# Mutations in a nanobody directed at an archaeal B box-type domain-containing protein

Target, an archaeal B box-type domain-containing protein: MKKEVTQNKWFCDVCEREGSYNGKCELCEKEFCYVCEFIGFNPTHIMICKDHQKDDKMKDCIRSFEEKWRKLKSDMKEELIRKLNERGTN

Starting nanobody (VHH): QVQLQESGGGLVQPGGSLRLSCAASGTDVDMFNMGWYRQAPGKERELVASIIPEDRTYYAESVEGRFTISRDNVKNTLYLQMNSLKPEDTAMYYCRDYFYDSWGQGTQVTVSS

A model of the two together, with the target as the first chain:
């Protein structure tokens, strides 16, 4: 909740302290500061607050995403190397 | 199993520089947000710098302009470049992965004449 116009300070929805806006939780839209506990994800740039991370199903989902992303990077690297070597064997 | 290993600490004179390294295994350094914390004797551990999914960075006011956090995805290593070191930067420095809530063992930085 924002204060009235005459004084416009930002407060973190997670820690409730005055701070600087960092991001917003994708799941509950709480706004949080840079100092707060939060989880950020590459390459999607999704951020979620730590409160959602305590759910075991959510943690499993994030680990599954991490495994898929790692495999995708590895598969793309192997495919590119193979194609580059085919040029070398002509 | 996620493991983080800090190195690069030591004794340095005021105004000097050090680069801390945090080698990661079991996770990629560019996957989740990561940070550097420090703890001086008798004080609580405090956030010094963090790097988040878009490679945005945060610095505590006490180190802004002097410290730089970065990642090297090839070496799978997080760095903290510390310039213009002051005696008040003396502390044990720790790296952290926020998703796994993993911490390194720490590396001591001592700034003394």
């Amino acid at each position: 909740m924002k204060k009235e116009v005459t004084q416009n300070k930002w407060f973190c929805d997670v820690c409730e302290r005055e701070g600087s806006y960092n991001g917003k939780c994708e799941l509950c839209e709480k706004e949080f500061c840079y100092v707060c506990e939060f989880i950020g994800f590459n390459p999607t740039h999704i951020m979620i607050c730590k409160d959602h991370q305590k759910d075991d199903k959510m943690k499993d989902c994030i680990r599954s995403f991490e495994e898929k992303w790692r495999k995708l990077k590895s598969d793309m690297k192997e495919e590119l190397i193979r194609k580059l070597n085919e040029r070398g064997t002509n | 199993q996620v493991q983080l290993q800090e190195s690069g600490g030591g004794l340095v004179q005021p105004g000097g520089s050090l680069r801390l390294s945090c080698a990661a295994s079991g996770t990629d350094v560019d996957m989740f947000n990561m940070g550097w914390y420090r703890q001086a004797p008798g004080k609580e551990r405090e956030l010094v710098a963090s790097i988040i999914p878009e490679d945005r960075t945060y610095y505590a006011e006490s180190v802004e302009g002097r410290f730089t956090i970065s990642r090297d995805n090839v070496k799978n290593t997080l760095y903290l470049q510390m310039n213009s070191l002051k005696p008040e930067d003396t502390a044990m420095y720790y790296c952290r992965d926020y998703f796994y809530d993993s911490w390194g063992q720490g590396t001591q930085v001592t700034v003394s004449s």

The target site centres on a stretch of loop and strand from Y34 to M47, which offers aromatic side chains, the acidic E37 and exposed backbone. Beside it lie Q53 and a helical face where I62 and W69 sit among the charged K59, R63, E66, R70 and K73.

All structures and binding changes described here are computed, not measured in the laboratory. Each step mutates the reference, meaning the best design so far. Mutated residues belong to the binder and their contact partners to the target. Numbering is sequential along each chain and follows no antibody scheme.

## Step 1: M31E, F32L, Y98W

In CDR1, M31 pairs its backbone with target N42 and rests on F65 and E66, while F32 contacts F41, I62 and E66. The backbone of CDR3 residue Y98 hydrogen-bonds to K50. The prediction flags M31E, F32L and Y98W for a large affinity loss. No reliable binding geometry emerges, though placing glutamate near target E66 may contribute.

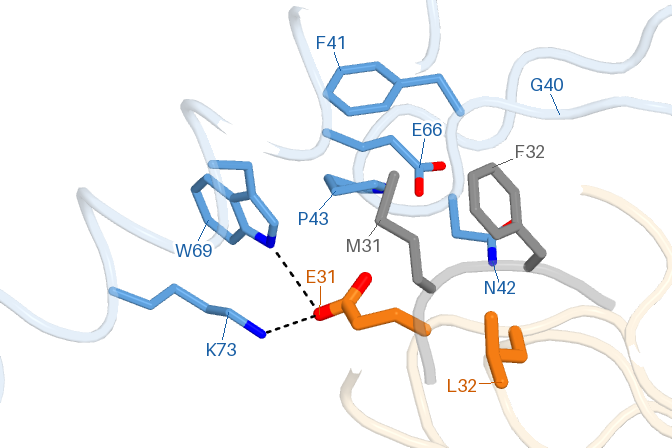
M31E and F32L beside target F41, N42, E66 and W69, with old side chains gray, new ones orange and target residues blue. Here and below, any dashes link polar atoms that lie close in one sampled model; only those that persist from model to model count as bonds in the text.

## Step 2: M31F, P53S, R56E

M31 lies against target F65 and E66. In CDR2, P53 contacts G40 and F41, and R56 hydrogen-bonds to N22. The M31F, P53S and R56E mutations boost predicted affinity, and this variant becomes the reference.

F31 adds contacts with target F41, P43 and W69, S53 hydrogen-bonds to H45, and E56 to Y34. Broader nonpolar packing and the new polar partners could each help, but their effects are not separated.

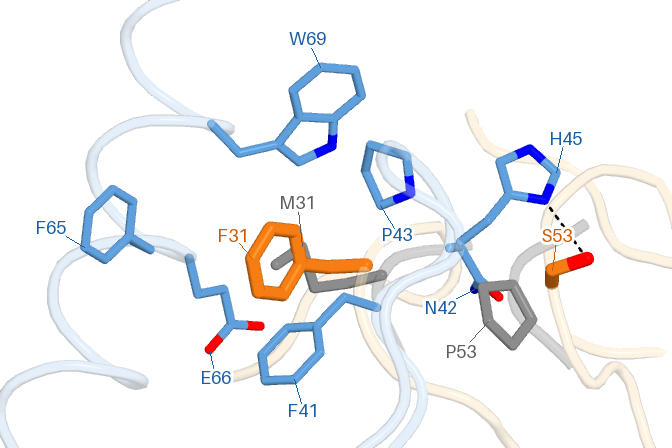
M31F and P53S with target F41, P43, H45, F65 and W69.

## Step 3: D28H, I52V

D28 in CDR1 forms a salt bridge with target R70 and a backbone hydrogen bond to E66. I52 in CDR2 touches Y34 and F38. If we introduce D28H and I52V, we see much looser predicted binding. The binder cannot be placed with confidence, so the cost of removing a charge pair and shrinking a hydrophobic contact is only inferred.

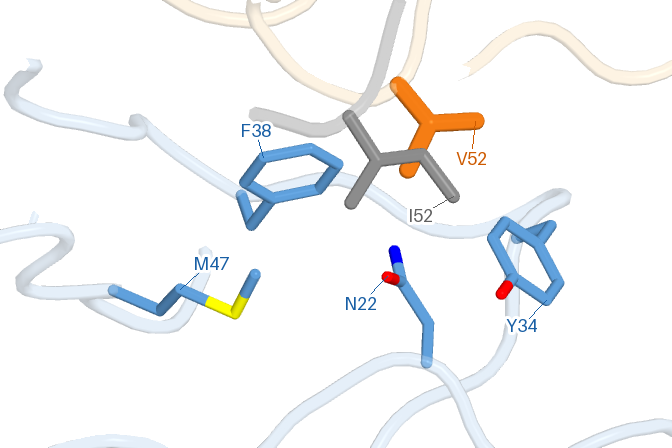
I52V near target N22, Y34, F38 and M47.

## Step 4: F31W, Y58W

F31 occupies the target patch formed by F41, P43, F65, E66 and W69, and Y58 in CDR2 covers Y34 and V35. Here F31W and Y58W sharply lower modelled binding.

Both tryptophans keep their predecessors' partners, so their contacts do not explain the loss. Their bulk may displace CDR2, since binder I52 and E56 both lose contacts with target Y34.

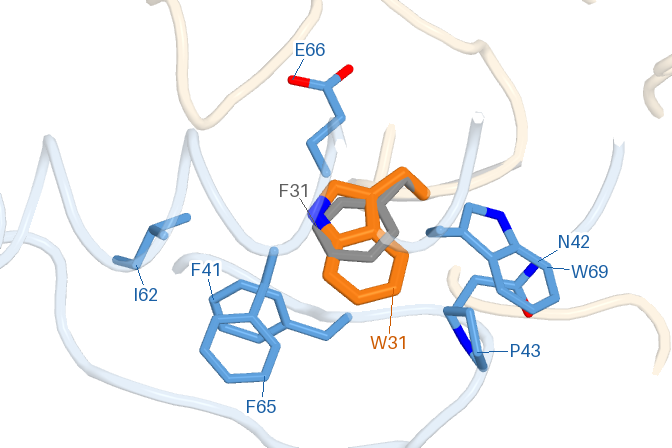
F31W against target F41, P43, F65, E66 and W69.

## Step 5: Y58F, R96N

Y58 rests on target Y34 and V35, while R96 in CDR3 forms a salt bridge with E37 near the like-charged K50. Carrying Y58F and R96N, the binder is predicted to bind far worse than the reference. No dependable model of the complex results. Losing the salt bridge is a plausible cause, although the tyrosine hydroxyl may also matter.

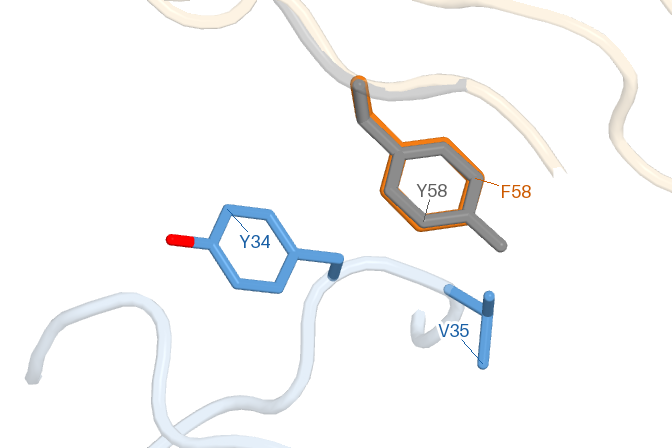
Y58F near target Y34 and V35, with the variant laid onto the earlier design's pose.

## Step 6: F31M, D101E

F31 sits in the patch around target F41 and W69, and D101 in CDR3 pairs with K50. The binder is modified through F31M and D101E, and its predicted affinity rises. The new reference carries P53S, R56E and D101E, with the original methionine restored.

M31 keeps all of the phenylalanine's partners except target F65. E101 lies against Q53 and forms a salt bridge with K59, while binder Y37 gains a hydrogen bond to target E37. Glutamate's extra methylene probably lets the charge reach a better partner, though neither mutation is tested alone.

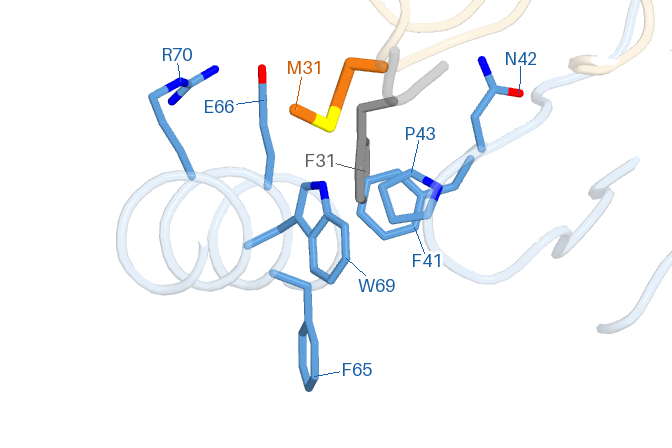
F31M among target F41, P43, F65, E66 and W69.

## Step 7: N33M, Y98I, E101N

N33 in CDR1 hydrogen-bonds to the target backbone at F38 and G40. Y98 now contacts E37, F38 and Q53, and E101 pairs with K59. N33M, Y98I and E101N are flagged for a large predicted loss of affinity. The binding geometry is unresolved. Methionine cannot reproduce asparagine's side-chain hydrogen bonds and N101 has no charge, so two polar anchors may be lost together.

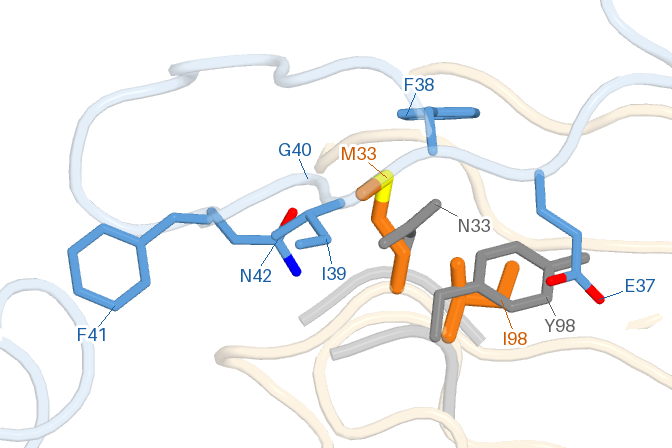
N33M and Y98I near target E37, F38 and G40, with the variant laid onto the earlier design's pose.

## Step 8: E56Q, R96K

E56 hydrogen-bonds to target Y34, and R96 lies against E37 in a salt bridge. The E56Q and R96K mutations compromise predicted affinity.

Q56 bonds to target H45 instead, while K96 keeps the E37 salt bridge but sits near the like-charged K50. Binder I52 also loses its contact with target Y34. A weaker hold on that ring, or repulsion between the lysines, could explain the decline.

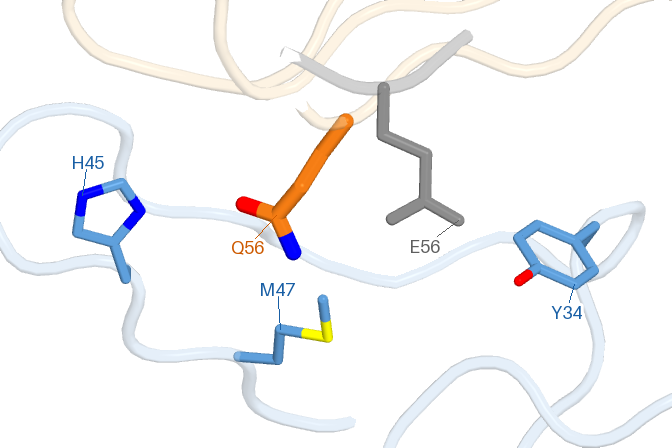
E56Q with target Y34, H45 and M47.

## Step 9: Y58R, F99I

Y58 covers target Y34 and V35, and F99 in CDR3 nestles among I39, K59, I62 and R63. With Y58R and F99I introduced, we expect much looser binding.

R58 keeps target Y34 and bonds to N22 but leaves V35. I99 retains I39 and I62 but no longer reaches K59 or R63. The aromatic rings probably cover these surfaces better than their replacements do.

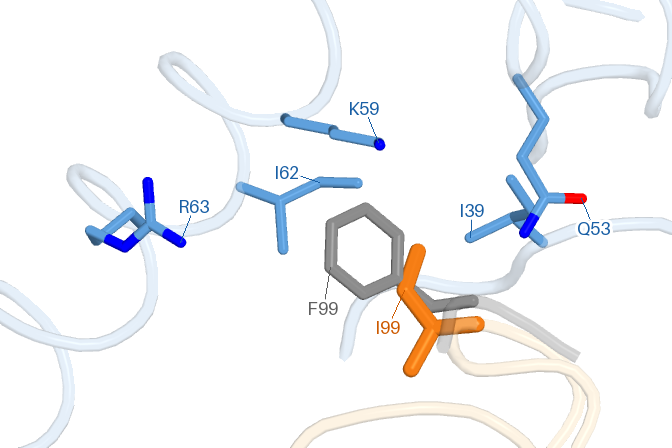
F99I among target I39, Q53, K59, I62 and R63.

## Step 10: F32I, N33T, Y98K

F32 contacts target F41, I62 and E66, N33 bonds to the backbone of F38 and G40, and Y98 leans on E37 and F38. Here F32I, N33T and Y98K greatly lower computed binding. The new contacts cannot be assigned reliably. Two adjacent β-branched residues may fit poorly where CDR1 follows the target strand.

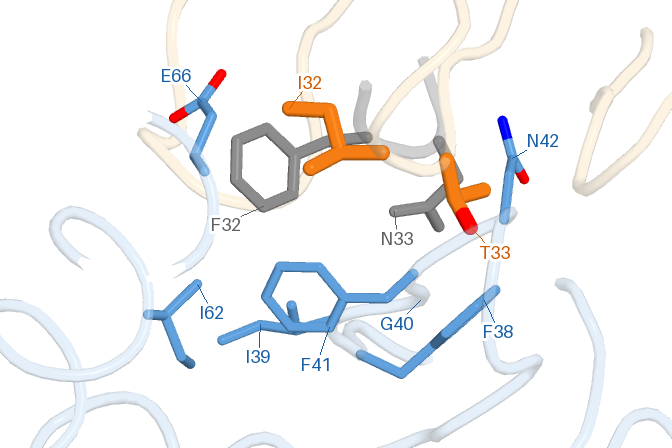
N33T and F32I beside target F38, G40, F41 and I62.

## Step 11: M31E, E101W

M31 touches target F41, P43, E66 and W69, and E101 contacts Q53 and K59. Carrying M31E and E101W, the binder is expected to bind far worse than the reference. Its placement is uncertain. As in step 1, an acid at position 31 would face nonpolar groups and target E66, and tryptophan at 101 cannot form the salt bridge.

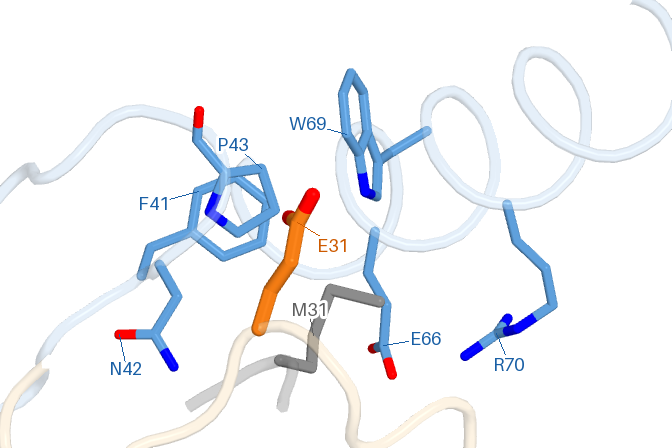
M31E near target F41, P43, E66 and W69, with the variant laid onto the earlier design's pose.

## Step 12: T57S, E101D

T57 in CDR2 has no consistent target contact, whereas E101 reaches Q53 and K59. When the binder is modified through T57S and E101D, its predicted affinity falls steeply. No trustworthy pose is obtained. The shorter acid may fall short of target K59, although an effect of T57S on loop shape cannot be excluded.

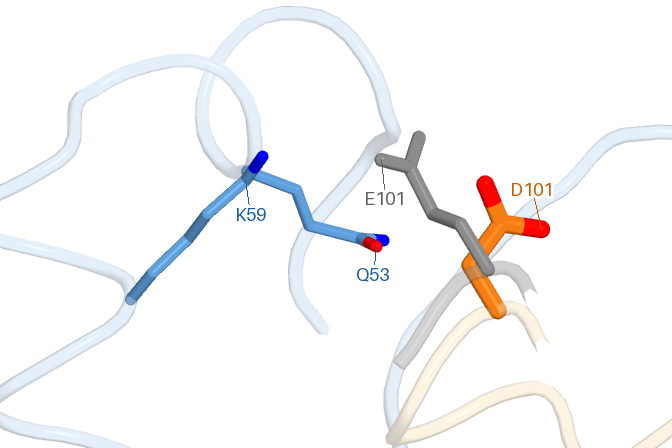
E101D with target Q53 and K59.

## Step 13: Y58D, F99L

Y58 lies on target Y34 and V35, and F99 spans I39, K59, I62 and R63. The prediction flags Y58D and F99L for a large drop in affinity.

D58 touches only target Y34, and L99 contacts I39, Q53 and I62 but misses K59 and R63. As in step 9, binder M31 also loses target F41 and P43, suggesting that replacing these two rings shifts the wider interface.

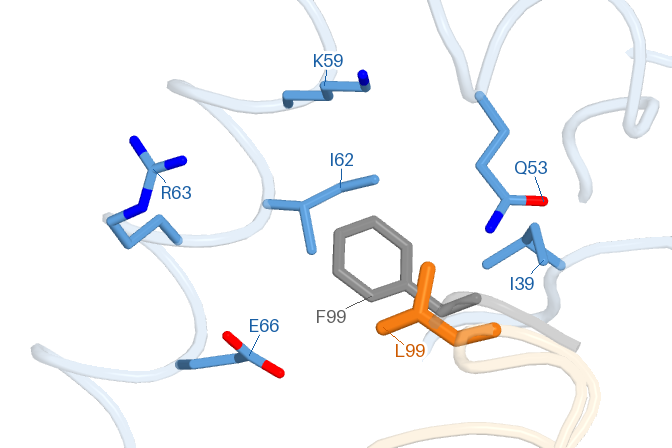
F99L among target I39, Q53, K59, I62 and R63.

## Step 14: E54F, E101D

E54 in CDR2 has no stable partner, while E101 pairs with target K59. The E54F and E101D mutations severely compromise modelled affinity.

F54 gains contacts with target H45 and N42, but D101 only grazes K50, and the K59 salt bridge disappears. Together with step 12, this points toward the shortened acid as the likelier cause.

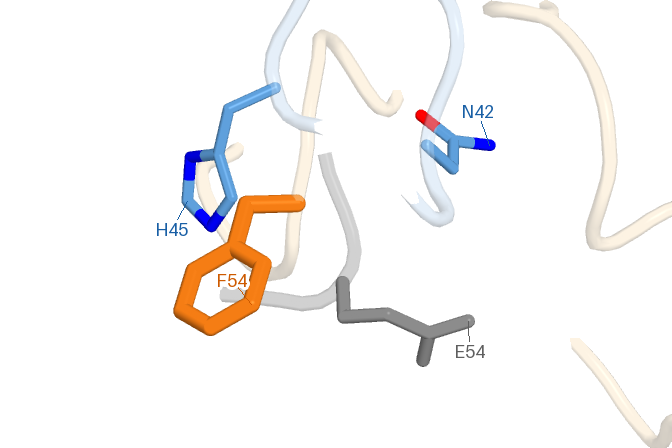
E54F beside target N42 and H45.

## Step 15: T27V, Y100E

T27 in CDR1 only brushes target E66, while Y100 in CDR3 lies on R63 and E66 and hydrogen-bonds to the latter. If we introduce T27V and Y100E, predicted binding stays about the same, and the reference is retained.

V27 makes no lasting contact, and E100 forms a salt bridge with target R63. That charge pair may offset the lost tyrosine contacts.

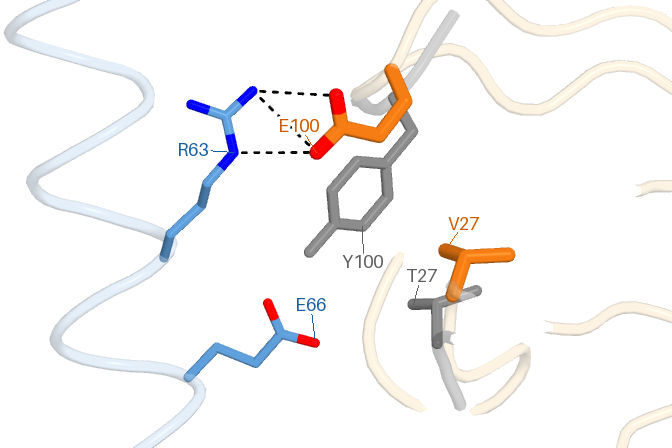
Y100E and T27V with target R63 and E66.

## Step 16: Y100F, E101D

Y100 contacts target R63 and E66, and E101 contacts Q53 and K59. Here Y100F and E101D strongly lower predicted binding.

F100 keeps target R63 but loses E66, while D101 scarcely reaches Q53 and has no salt bridge to K59. Because step 15 tolerates losing the E66 hydrogen bond, E101D is again the stronger suspect.

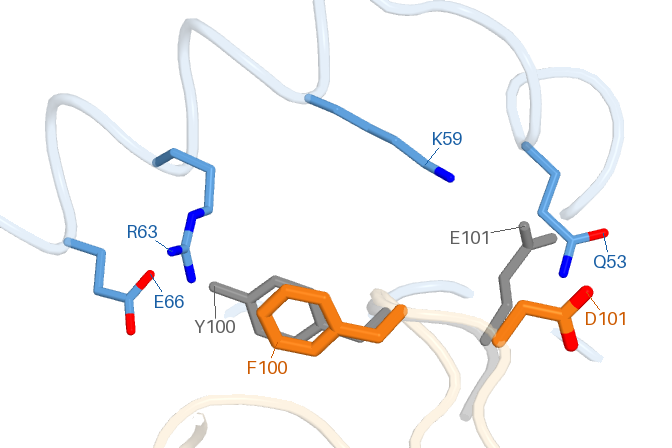
Y100F and E101D near target Q53, K59, R63 and E66.

## Step 17: D30Y, N33P, Y98H

The backbone of D30 in CDR1 bonds to target N42, N33 bonds to F38 and G40, and Y98 contacts E37, F38 and Q53. Carrying D30Y, N33P and Y98H, the binder is computed to bind far worse than the reference.

Y30 keeps the bond to target N42 and adds one to K73, while H98 retains only E37. P33 still touches F38 and G40 but forms no hydrogen bonds. Proline lacks both a backbone NH and a side-chain amide, which probably contributes to the loss.

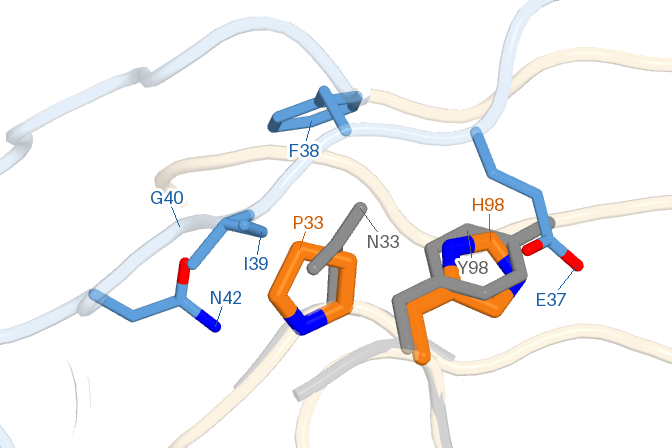
N33P and Y98H along target E37, F38, I39 and G40.

## Step 18: I52P, E54P

I52 rests against target Y34 and F38, and E54 has no persistent contact. The binder is modified through I52P and E54P, and its predicted affinity rises, so both mutations are kept.

P52 preserves both aromatic contacts, P54 settles against target N42 and H45, and binder F32 gains a backbone hydrogen bond to N42. The prolines may stiffen CDR2 in a shape that suits this surface.

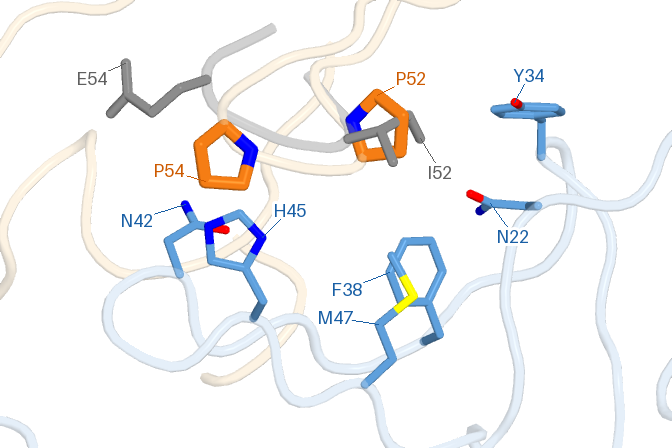
I52P and E54P with target Y34, F38, N42 and H45.

## The final design

The best design comes from step 18 and carries I52P, P53S, E54P, R56E and D101E. It is predicted to bind far better than the starting nanobody, and its interface is modelled with confidence.

Final sequence: QVQLQESGGGLVQPGGSLRLSCAASGTDVDMFNMGWYRQAPGKERELVASIPSPDETYYAESVEGRFTISRDNVKNTLYLQMNSLKPEDTAMYYCRDYFYESWGQGTQVTVSS

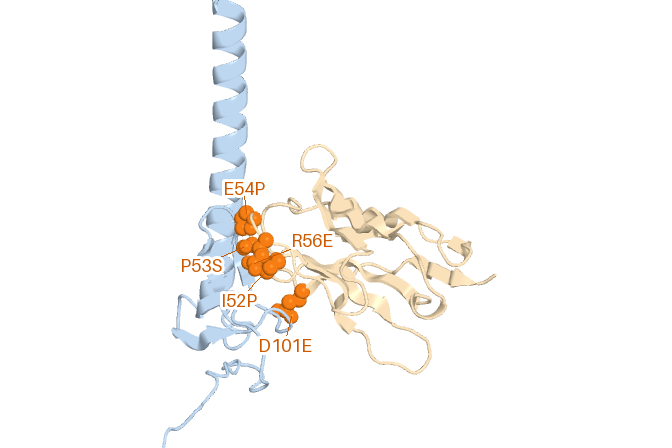
The final complex, with the target pale blue, the binder pale orange and side chains that differ from the start shown as orange spheres.

## What this target wants from a binder

Because every step combines mutations, preferences at single positions are inferences. In CDR1, the predictions favor backbone pairing with target G40 and N42, with asparagine at 33 supplying further hydrogen bonds. They favor methionine or phenylalanine at 31 for the patch around target W69, and phenylalanine at 32 against F41 and I62.

In CDR2, they favor compact Pro-Ser-Pro at 52–54, with glutamate at 56 and tyrosine at 58 engaging target Y34. In CDR3, they favor arginine at 96 and tyrosine at 98 against target E37, phenylalanine at 99 between I39 and the helix, and glutamate at 101 to reach K59. Positions 27 and 100 appear more permissive.

The predictions disfavor variants that put an acid or tryptophan at 31, replace N33, exchange the rings at 32, 58, 98 or 99, or shorten or neutralize E101. Even conservative swaps accompany large predicted losses, suggesting that side-chain reach and shape matter here alongside charge.